The binder covered a largely hydrophobic surface of helices and flanking loops on its target, an AhpC/TSA family protein from an unclassified Cellvibrio.

The target sequence, possibly a single domain of that protein: MSKRQSGELITNRVWQDVQGNQIIIPTPTGLTHLQFRRYSGCAVCNLHLQSFISRQQELRTADINEIVIFNSGRERILEDMAESPFPIIADPRKYLYSEFGVETSPLAVFNPRVWLPAIKGALKFGVQLPRDQETMNGLPADFLIDSQGKIIAAHYGTHAYDQWSIEELLKLVELHKINTAIFKNDKEELAA

The starting design, a 63-residue minibinder: QRRGRRSRRVRAARAFLEFTARGARRYFRDRAKDGSNDEYRDRLEEVEEEFPEALEELEELRR

This is the structural model for those sequences.
């Protein structure tokens, strides 16, 4: 599938997370942040995810629903991330990656910008290599989606650590809320 | 224990850096040769500049 663009509508769907819960996409309230990541044992992925977990109250205050997708099987994810407060979707065959146009690259880990996060992640979480259907070449991607299924913003990473930071996400959400408030005000004036 | 686990993690991180630097050098050098080459030469230079700095950072975080 080709890459998604802002303004596109996604179809409603229900995914099952690794704990067995049904996850409605887009979420019925608030904003949906889809995090396509690499594999669940990946040190840089764990470093990034921890930065979101440690600040999860900010996400709740902003009404952002985090949903994480890994190129790993359910059992591998449960070994690596059983304690995650966010729903995690196992996609070992990459069906969801394909649907959203999330690609791989032989350059994923060959970018020096990956090196410092990789050092930090490796020291904190250890190093695990891909297993089974997982790949070292995975690229992250991020999608911000409203409750109607409209993609507000999409980001396709160019290396293994090229995903939205929590700061970047919060800024995008703030801008979206400002723009939505302006649009609502203009619509009310026209209807008057 | 904790000290042994950190020592193994430092060694693994260093091995990862060396592996990725070696892979990146080979990949960009091969592509720089093919004539669509300014981007790949720039990427190769970035690798050579950043690798020593990454090793220094690993040594500082080792403590």
């Amino acid at each position: 599938m080709s890459k998604r663009q802002s303004g596109e509508l996604i179809t409603n769907r229900v995914w099952q997370d690794v704990q067995g819960n049904q996850i409605i996409i887009p979420t019925p309230t608030g904003l949906t942040h889809l995090q396509f990541r690499r594999y669940s044992g990946c040190a840089v992925c764990n470093l990034h995810l921890q930065s979101f977990i440690s600040r999860q109250q900010e996400l709740r205050t902003a009404d952002i629903n985090e949903i994480v997708i890994f190129n790993s099987g359910r059992e591998r994810i449960l070994e690596d991330m059983a304690e995650s407060p966010f729903p995690i979707i196992a996609d070992p065959r990459k069906y969801l990656y394909s649907e959203f146009g999330v690609e791989t690259s032989p350059l994923a880990v060959f970018n020096p910008r990956v090196w410092l996060p990789a050092i930090k992640g490796a020291l904190k979480f250890g190093v695990q290599l891909p297993r089974d259907q997982e790949t070292m070449n995975g690229l992250p991607a991020d999608f911000l989606i409203d409750s109607q299924g409209k993609i507000i913003a999409a980001h396709y990473g160019t290396h293994a650590y090229d995903q939205w930071s929590i700061e970047e996400l919060l800024k995008l959400v703030e801008l979206h809320k400002i723009n939505t408030a302006i649009f609502k005000n203009d619509k009310e004036e026209l209807a008057a | 224990q904790r000290r042994g686990r950190r020592s193994r993690r430092v060694r693994a991180a260093r091995a990862f850096l060396e592996f990725t630097a070696r892979g990146a050098r080979r990949y960009f050098r091969d592509r720089a040769k093919d004539g669509s080459n300014d981007e790949y030469r720039d990427r190769l230079e970035e690798v050579e500049e950043e690798f020593p700095e990454a090793l220094e950072e690993l040594e500082e975080l080792r403590r």

Both of the binder's helices met this surface. Each variant was made from, and compared with, the best design up to that point, called the template. Every structure and every effect on binding described here was predicted by computation, not measured.

## Variant 1: T20P/A54L

Thr20 in binder helix 1 touched target Val109 and hydrogen-bonded to target Trp115, against which Ala54 in helix 2 also rested. With both mutated, the modelled interaction got much weaker. No reliable bound structure emerged. Proline may have disrupted helix 1, although the two mutations were not separated here.

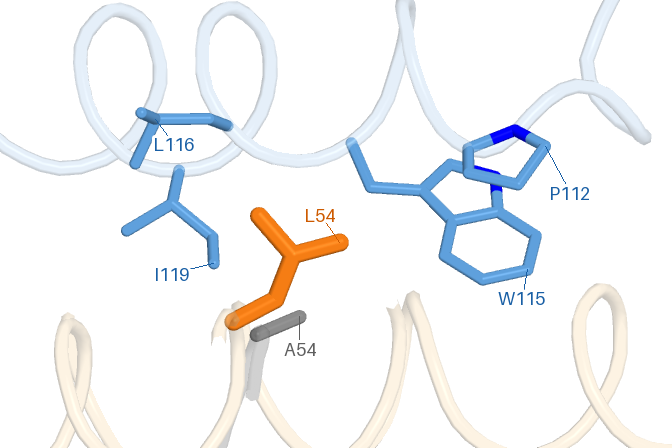
A54L, with the old side chain in gray, the new one in orange, and target Pro112, Trp115, Leu116 and Ile119 in blue. The close-ups each come from a single predicted structure, whose polar contacts are dashed; the discussion ignores those that don't recur across predictions.

## Variant 2: R9M

Arg9 in helix 1 lay against target Ala122, Leu123, Phe125 and Gly126, and hydrogen-bonded to the backbone of Leu123 and Lys124. Methionine was predicted to diminish binding sharply, and the binder could not be placed with confidence. Its side chain is long but cannot donate hydrogen bonds, which probably mattered here.

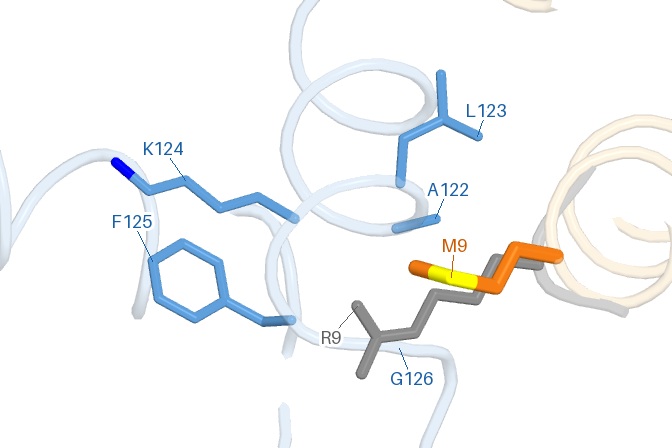
R9M beside target residues Ala122 to Gly126.

## Variant 3: T20Y/E57D

These mutations replaced Thr20, next to target Val109 and Trp115, and Glu57 in helix 2, which touched target Leu116. Predicted binding fell steeply, leaving no dependable pose. Tyrosine may have been too bulky, but the shorter aspartate could also have contributed.

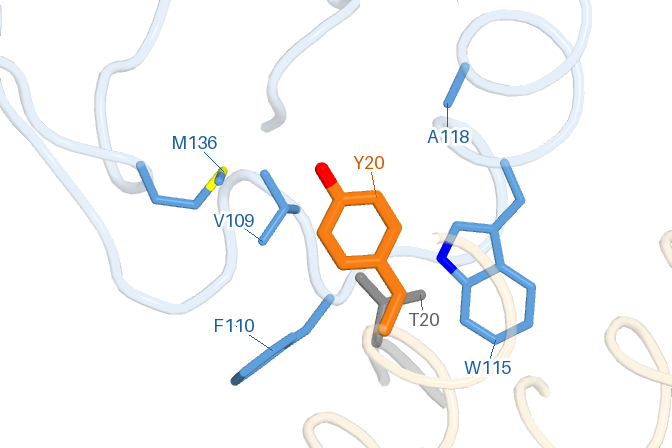
T20Y among target Val109, Phe110, Trp115, Ala118 and Met136.

## Variant 4: L58H

Leu58 in helix 2 made a hydrophobic contact with target Ile119. Histidine made the modelled interaction far weaker, and the complex became uncertain. A polar ring was probably a poor partner for this aliphatic patch.

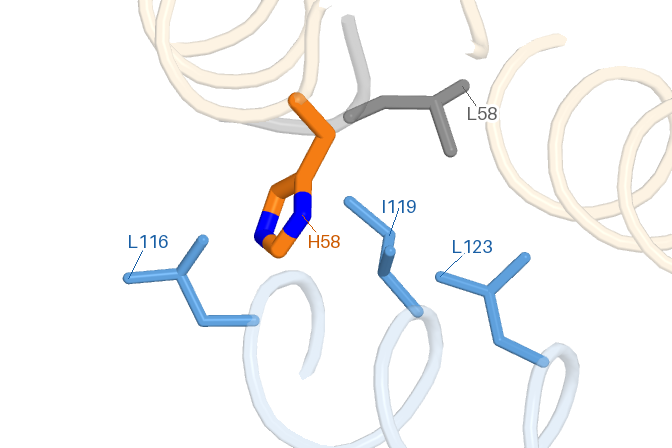
L58H near target Leu116, Ile119 and Leu123.

## Variant 5: L58Q

The same leucine, facing target Ile119, became glutamine. This mutation was predicted to diminish binding greatly, again without a trustworthy pose. Since glutamine is flexible, polarity seemed a likelier shared cause than ring shape.

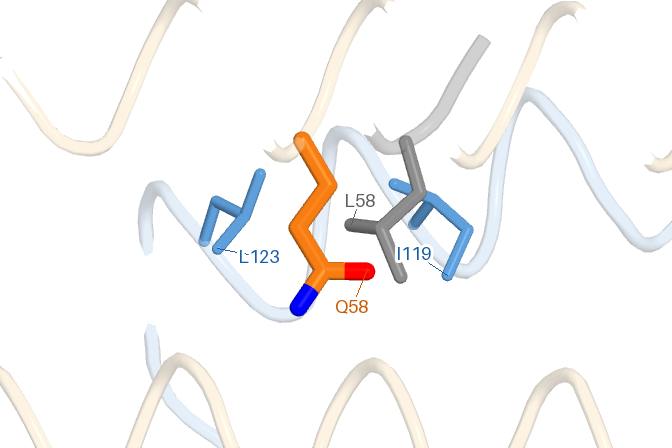
L58Q facing target Ile119 and Leu123.

## Variant 6: F16L

Phe16 in helix 1 sat against target Val109 and Ala118. Leucine left predicted binding essentially unchanged and was not kept. It only grazed target Val127. Some contacts disappeared, including the hydrogen bond from binder Thr20 to target Trp115, while others formed, including a salt bridge from binder Glu46 to target Arg113. Gains and losses may have cancelled.

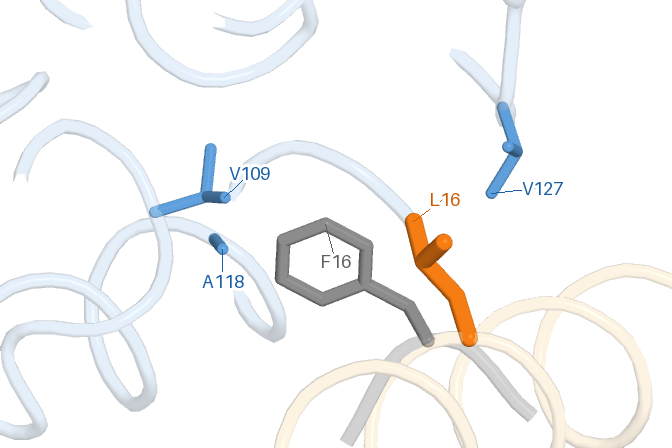
F16L with target Val109, Ala118 and Val127.

## Variant 7: A13F

Ala13 in helix 1 only just reached target Ala122. With phenylalanine there, the modelled interaction got much weaker, and no convincing complex formed. The helix probably ran too close to the target to admit a ring.

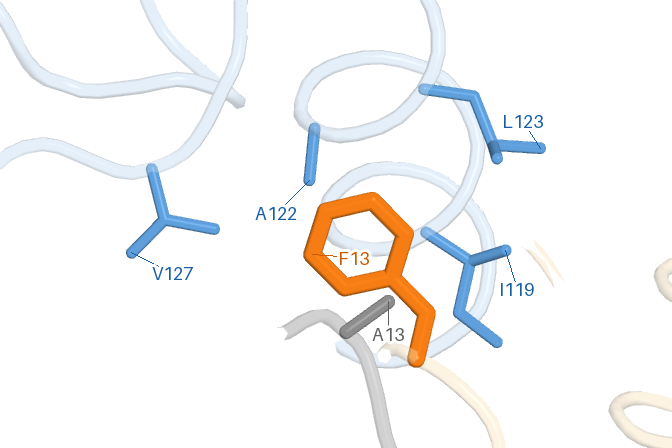
A13F near target Ile119, Ala122, Leu123 and Val127.

## Variant 8: R9I

Isoleucine replaced the arginine that hydrogen-bonded to the backbone of target Leu123 and Lys124. A large loss of binding was predicted, with the binder's placement unresolved. Like methionine, isoleucine has no side-chain donor, suggesting the same cause.

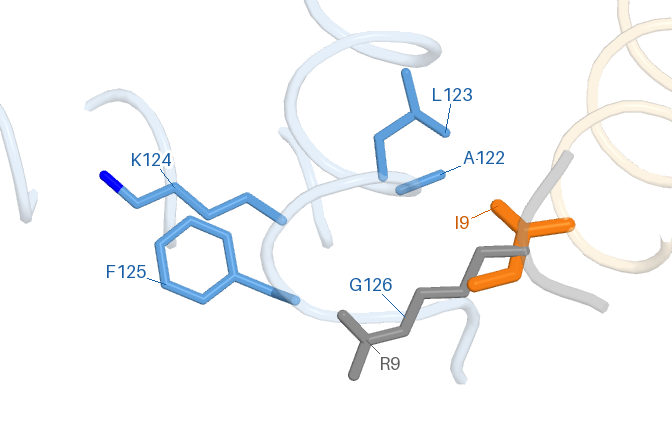
R9I alongside target residues Ala122 to Gly126.

## Variant 9: R9N/G23S

Arg9, with its bonds to the target backbone, became asparagine, while Gly23, which brushed target Phe110 from farther along helix 1, became serine. The pair was predicted to boost binding, and this variant became the template.

Asn9 touched less of the target than arginine had, but kept a hydrogen bond to the backbone of Leu123, and Ser23 settled against Phe110. Binder Val47 and Leu58 gained contacts with target Trp115 and Leu123, respectively, while losses included the hydrogen bond from binder Thr20. A short donor apparently sufficed at position 9, though the gain could not be assigned to either mutation alone.

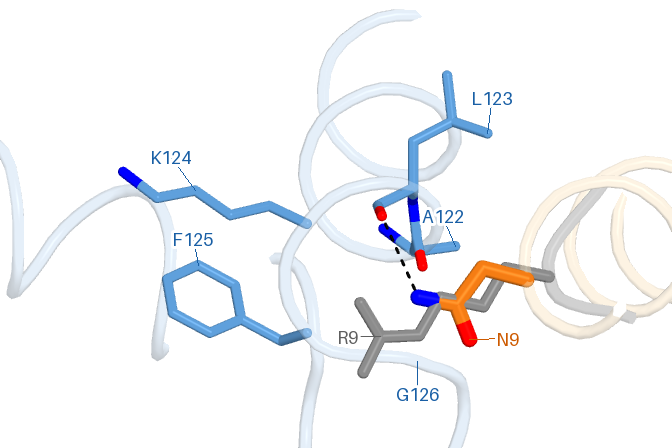
R9N with target residues Ala122 to Gly126.

## Variant 10: F51E/L58I

In helix 2 of the new template, Phe51 skimmed target Trp115, and Leu58 met target Ile119 and Leu123. Mutating both weakened the modelled interaction. Glu51 stayed at the fringe of Trp115, Ile58 no longer reached Leu123, and binder Ala54 lost contact with Trp115. Isoleucine's branching may have fitted less well, or the new charge may have been unfavorable.

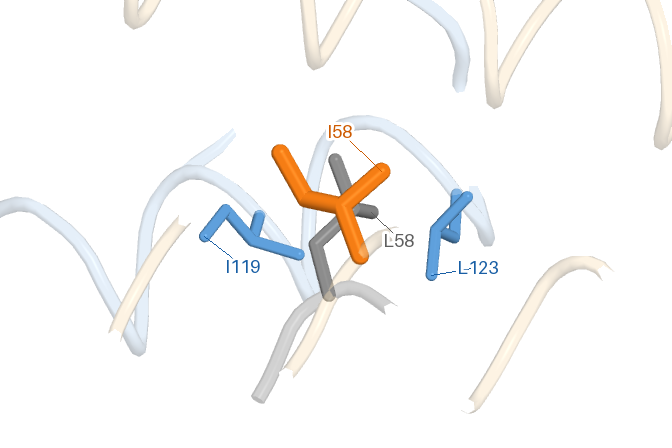
L58I beside target Ile119 and Leu123.

## Variant 11: V10A

Val10 in helix 1 leaned on target Leu123. On trimming it to alanine, the modelled interaction got stronger, so V10A joined the template. Ala10 hardly touched Leu123, and binder Ala21 lost contact with target Trp115, but Asn9 now reached target Gly126. The smaller residue may have let this end of the helix sit closer, and alanine also favors helices more than valine does.

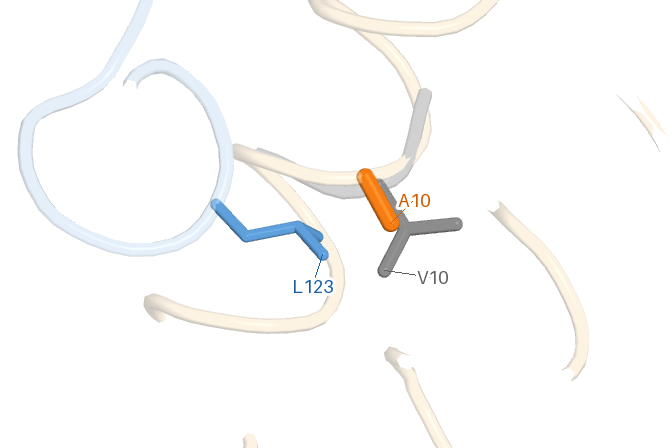
V10A next to target Leu123.

## Variant 12: K33R

Lys33 in helix 1 had no lasting contact with the target. Predicted binding stayed about level with arginine, and the template was retained. Arg33 also stayed clear of the interface, where exchanging positive side chains presumably mattered little.

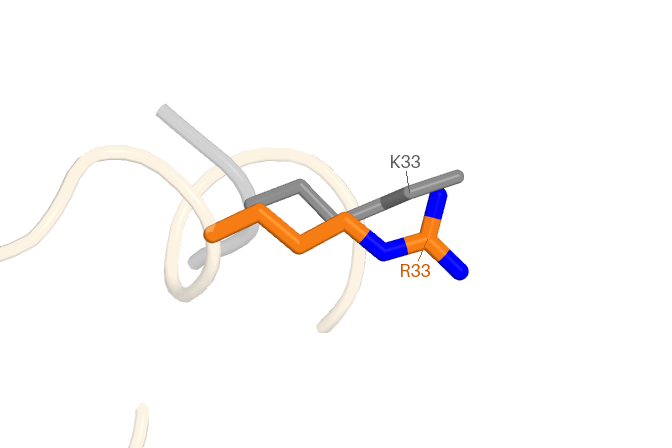
K33R, with no target residue near enough to be drawn.

## Variant 13: A54L

Ala54, resting on target Trp115, was now mutated alone. Leucine was predicted to diminish binding, even though it kept that contact and also reached target Leu116 and Ile119. The added contacts did not explain the loss, but crowding was a possible cause.

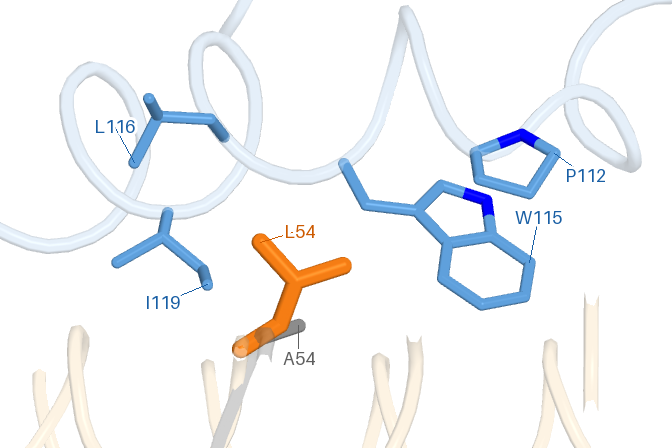
A54L among target Pro112, Trp115, Leu116 and Ile119.

## Variant 14: E50T/L61V

In helix 2, Glu50 lay against target Pro112 and Trp115, and Leu61 against target Lys120 and Leu123. Shortening both gave a weaker modelled interaction. Thr50 kept the same partners, but Val61 lost Lys120. Target Arg113 formed a salt bridge with binder Glu46 while also coming near the like-charged binder Arg43. Reduced packing or repulsion could have been responsible.

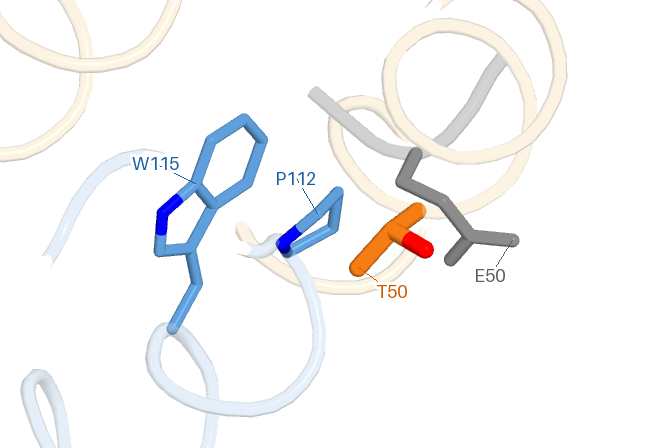
E50T with target Pro112 and Trp115.

## Variant 15: S23M/E50T

Here the mutation of Glu50, beside target Pro112 and Trp115, accompanied one of Ser23, beside target Phe110. Predicted binding declined. Both new residues kept those contacts, but as in variant 14, binder Arg43 approached target Arg113 and binder Ala54 parted from Trp115. The repeated pattern cast suspicion on E50T without isolating it.

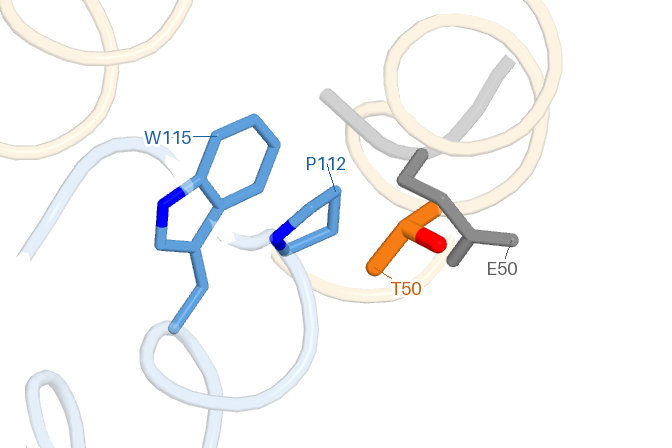
E50T next to target Pro112 and Trp115.

## Variant 16: A54L/E56R

Ala54, against target Trp115, was mutated together with Glu56, a helix 2 residue without a persistent target partner. The modelled interaction got far weaker. Leu54 made the same contacts as in variant 13, and Arg56 made no stable ones. The drop exceeded that from A54L alone, suggesting an added cost of the charge reversal that the contacts left unexplained.

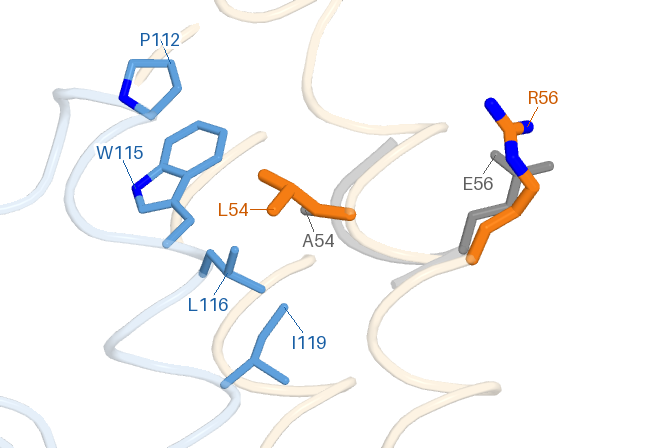
A54L/E56R with target Pro112, Trp115, Leu116 and Ile119.

## Variant 17: A13E

In the template, Ala13 lightly touched target Ala122 and Val127. Glutamate was predicted to diminish binding severely, and no credible pose remained. As with phenylalanine, lack of room was a likely reason, perhaps compounded by burying a charge.

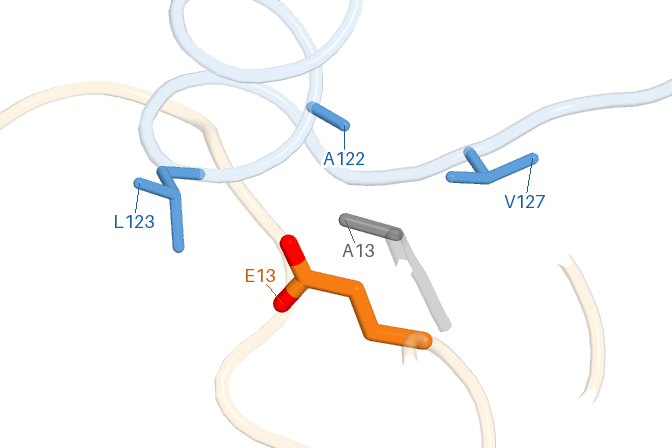
A13E, laid onto the template's pose, near target Ala122, Leu123 and Val127.

## The best design and what the target favored

Variant 11, carrying R9N/V10A/G23S, was the best overall, with a much stronger modelled interaction than the starting design and a confidently predicted interface.

Its sequence: QRRGRRSRNARAARAFLEFTARSARRYFRDRAKDGSNDEYRDRLEEVEEEFPEALEELEELRR

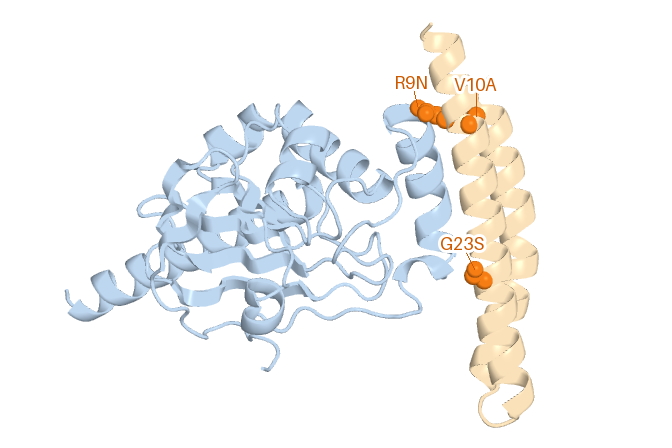
The final complex, with the target in pale blue, the binder in pale orange, and side chains that differ from the start as orange spheres.

Binder helix 1 carried one side of the interface. Asn9 bonded to the backbone of target Leu123, Phe16 met target Val127 and Met136, and Leu17 met target Trp115. Binder Thr20, Ser23, Ala24, Tyr27 and Phe28 gathered around target Phe110. On helix 2, Glu46, Val47, Glu50 and Ala54 covered the target's Pro112 and Trp115 patch, while Glu57, Leu58 and Leu61 followed the target from Leu116 to Leu123.

The predictions favored a hydrogen-bond donor at binder position 9, small alanines at 10, 13 and 54, and leucine at 58, while position 16 accepted either phenylalanine or leucine. Less certainly, because the evidence came from paired mutations, they favored Thr20, Ser23, Glu50, Glu56 and Leu61. They disfavored nonpolar side chains at 9, polar ones at 58, and added bulk at 13 and 54, even where a larger residue touched more of the target.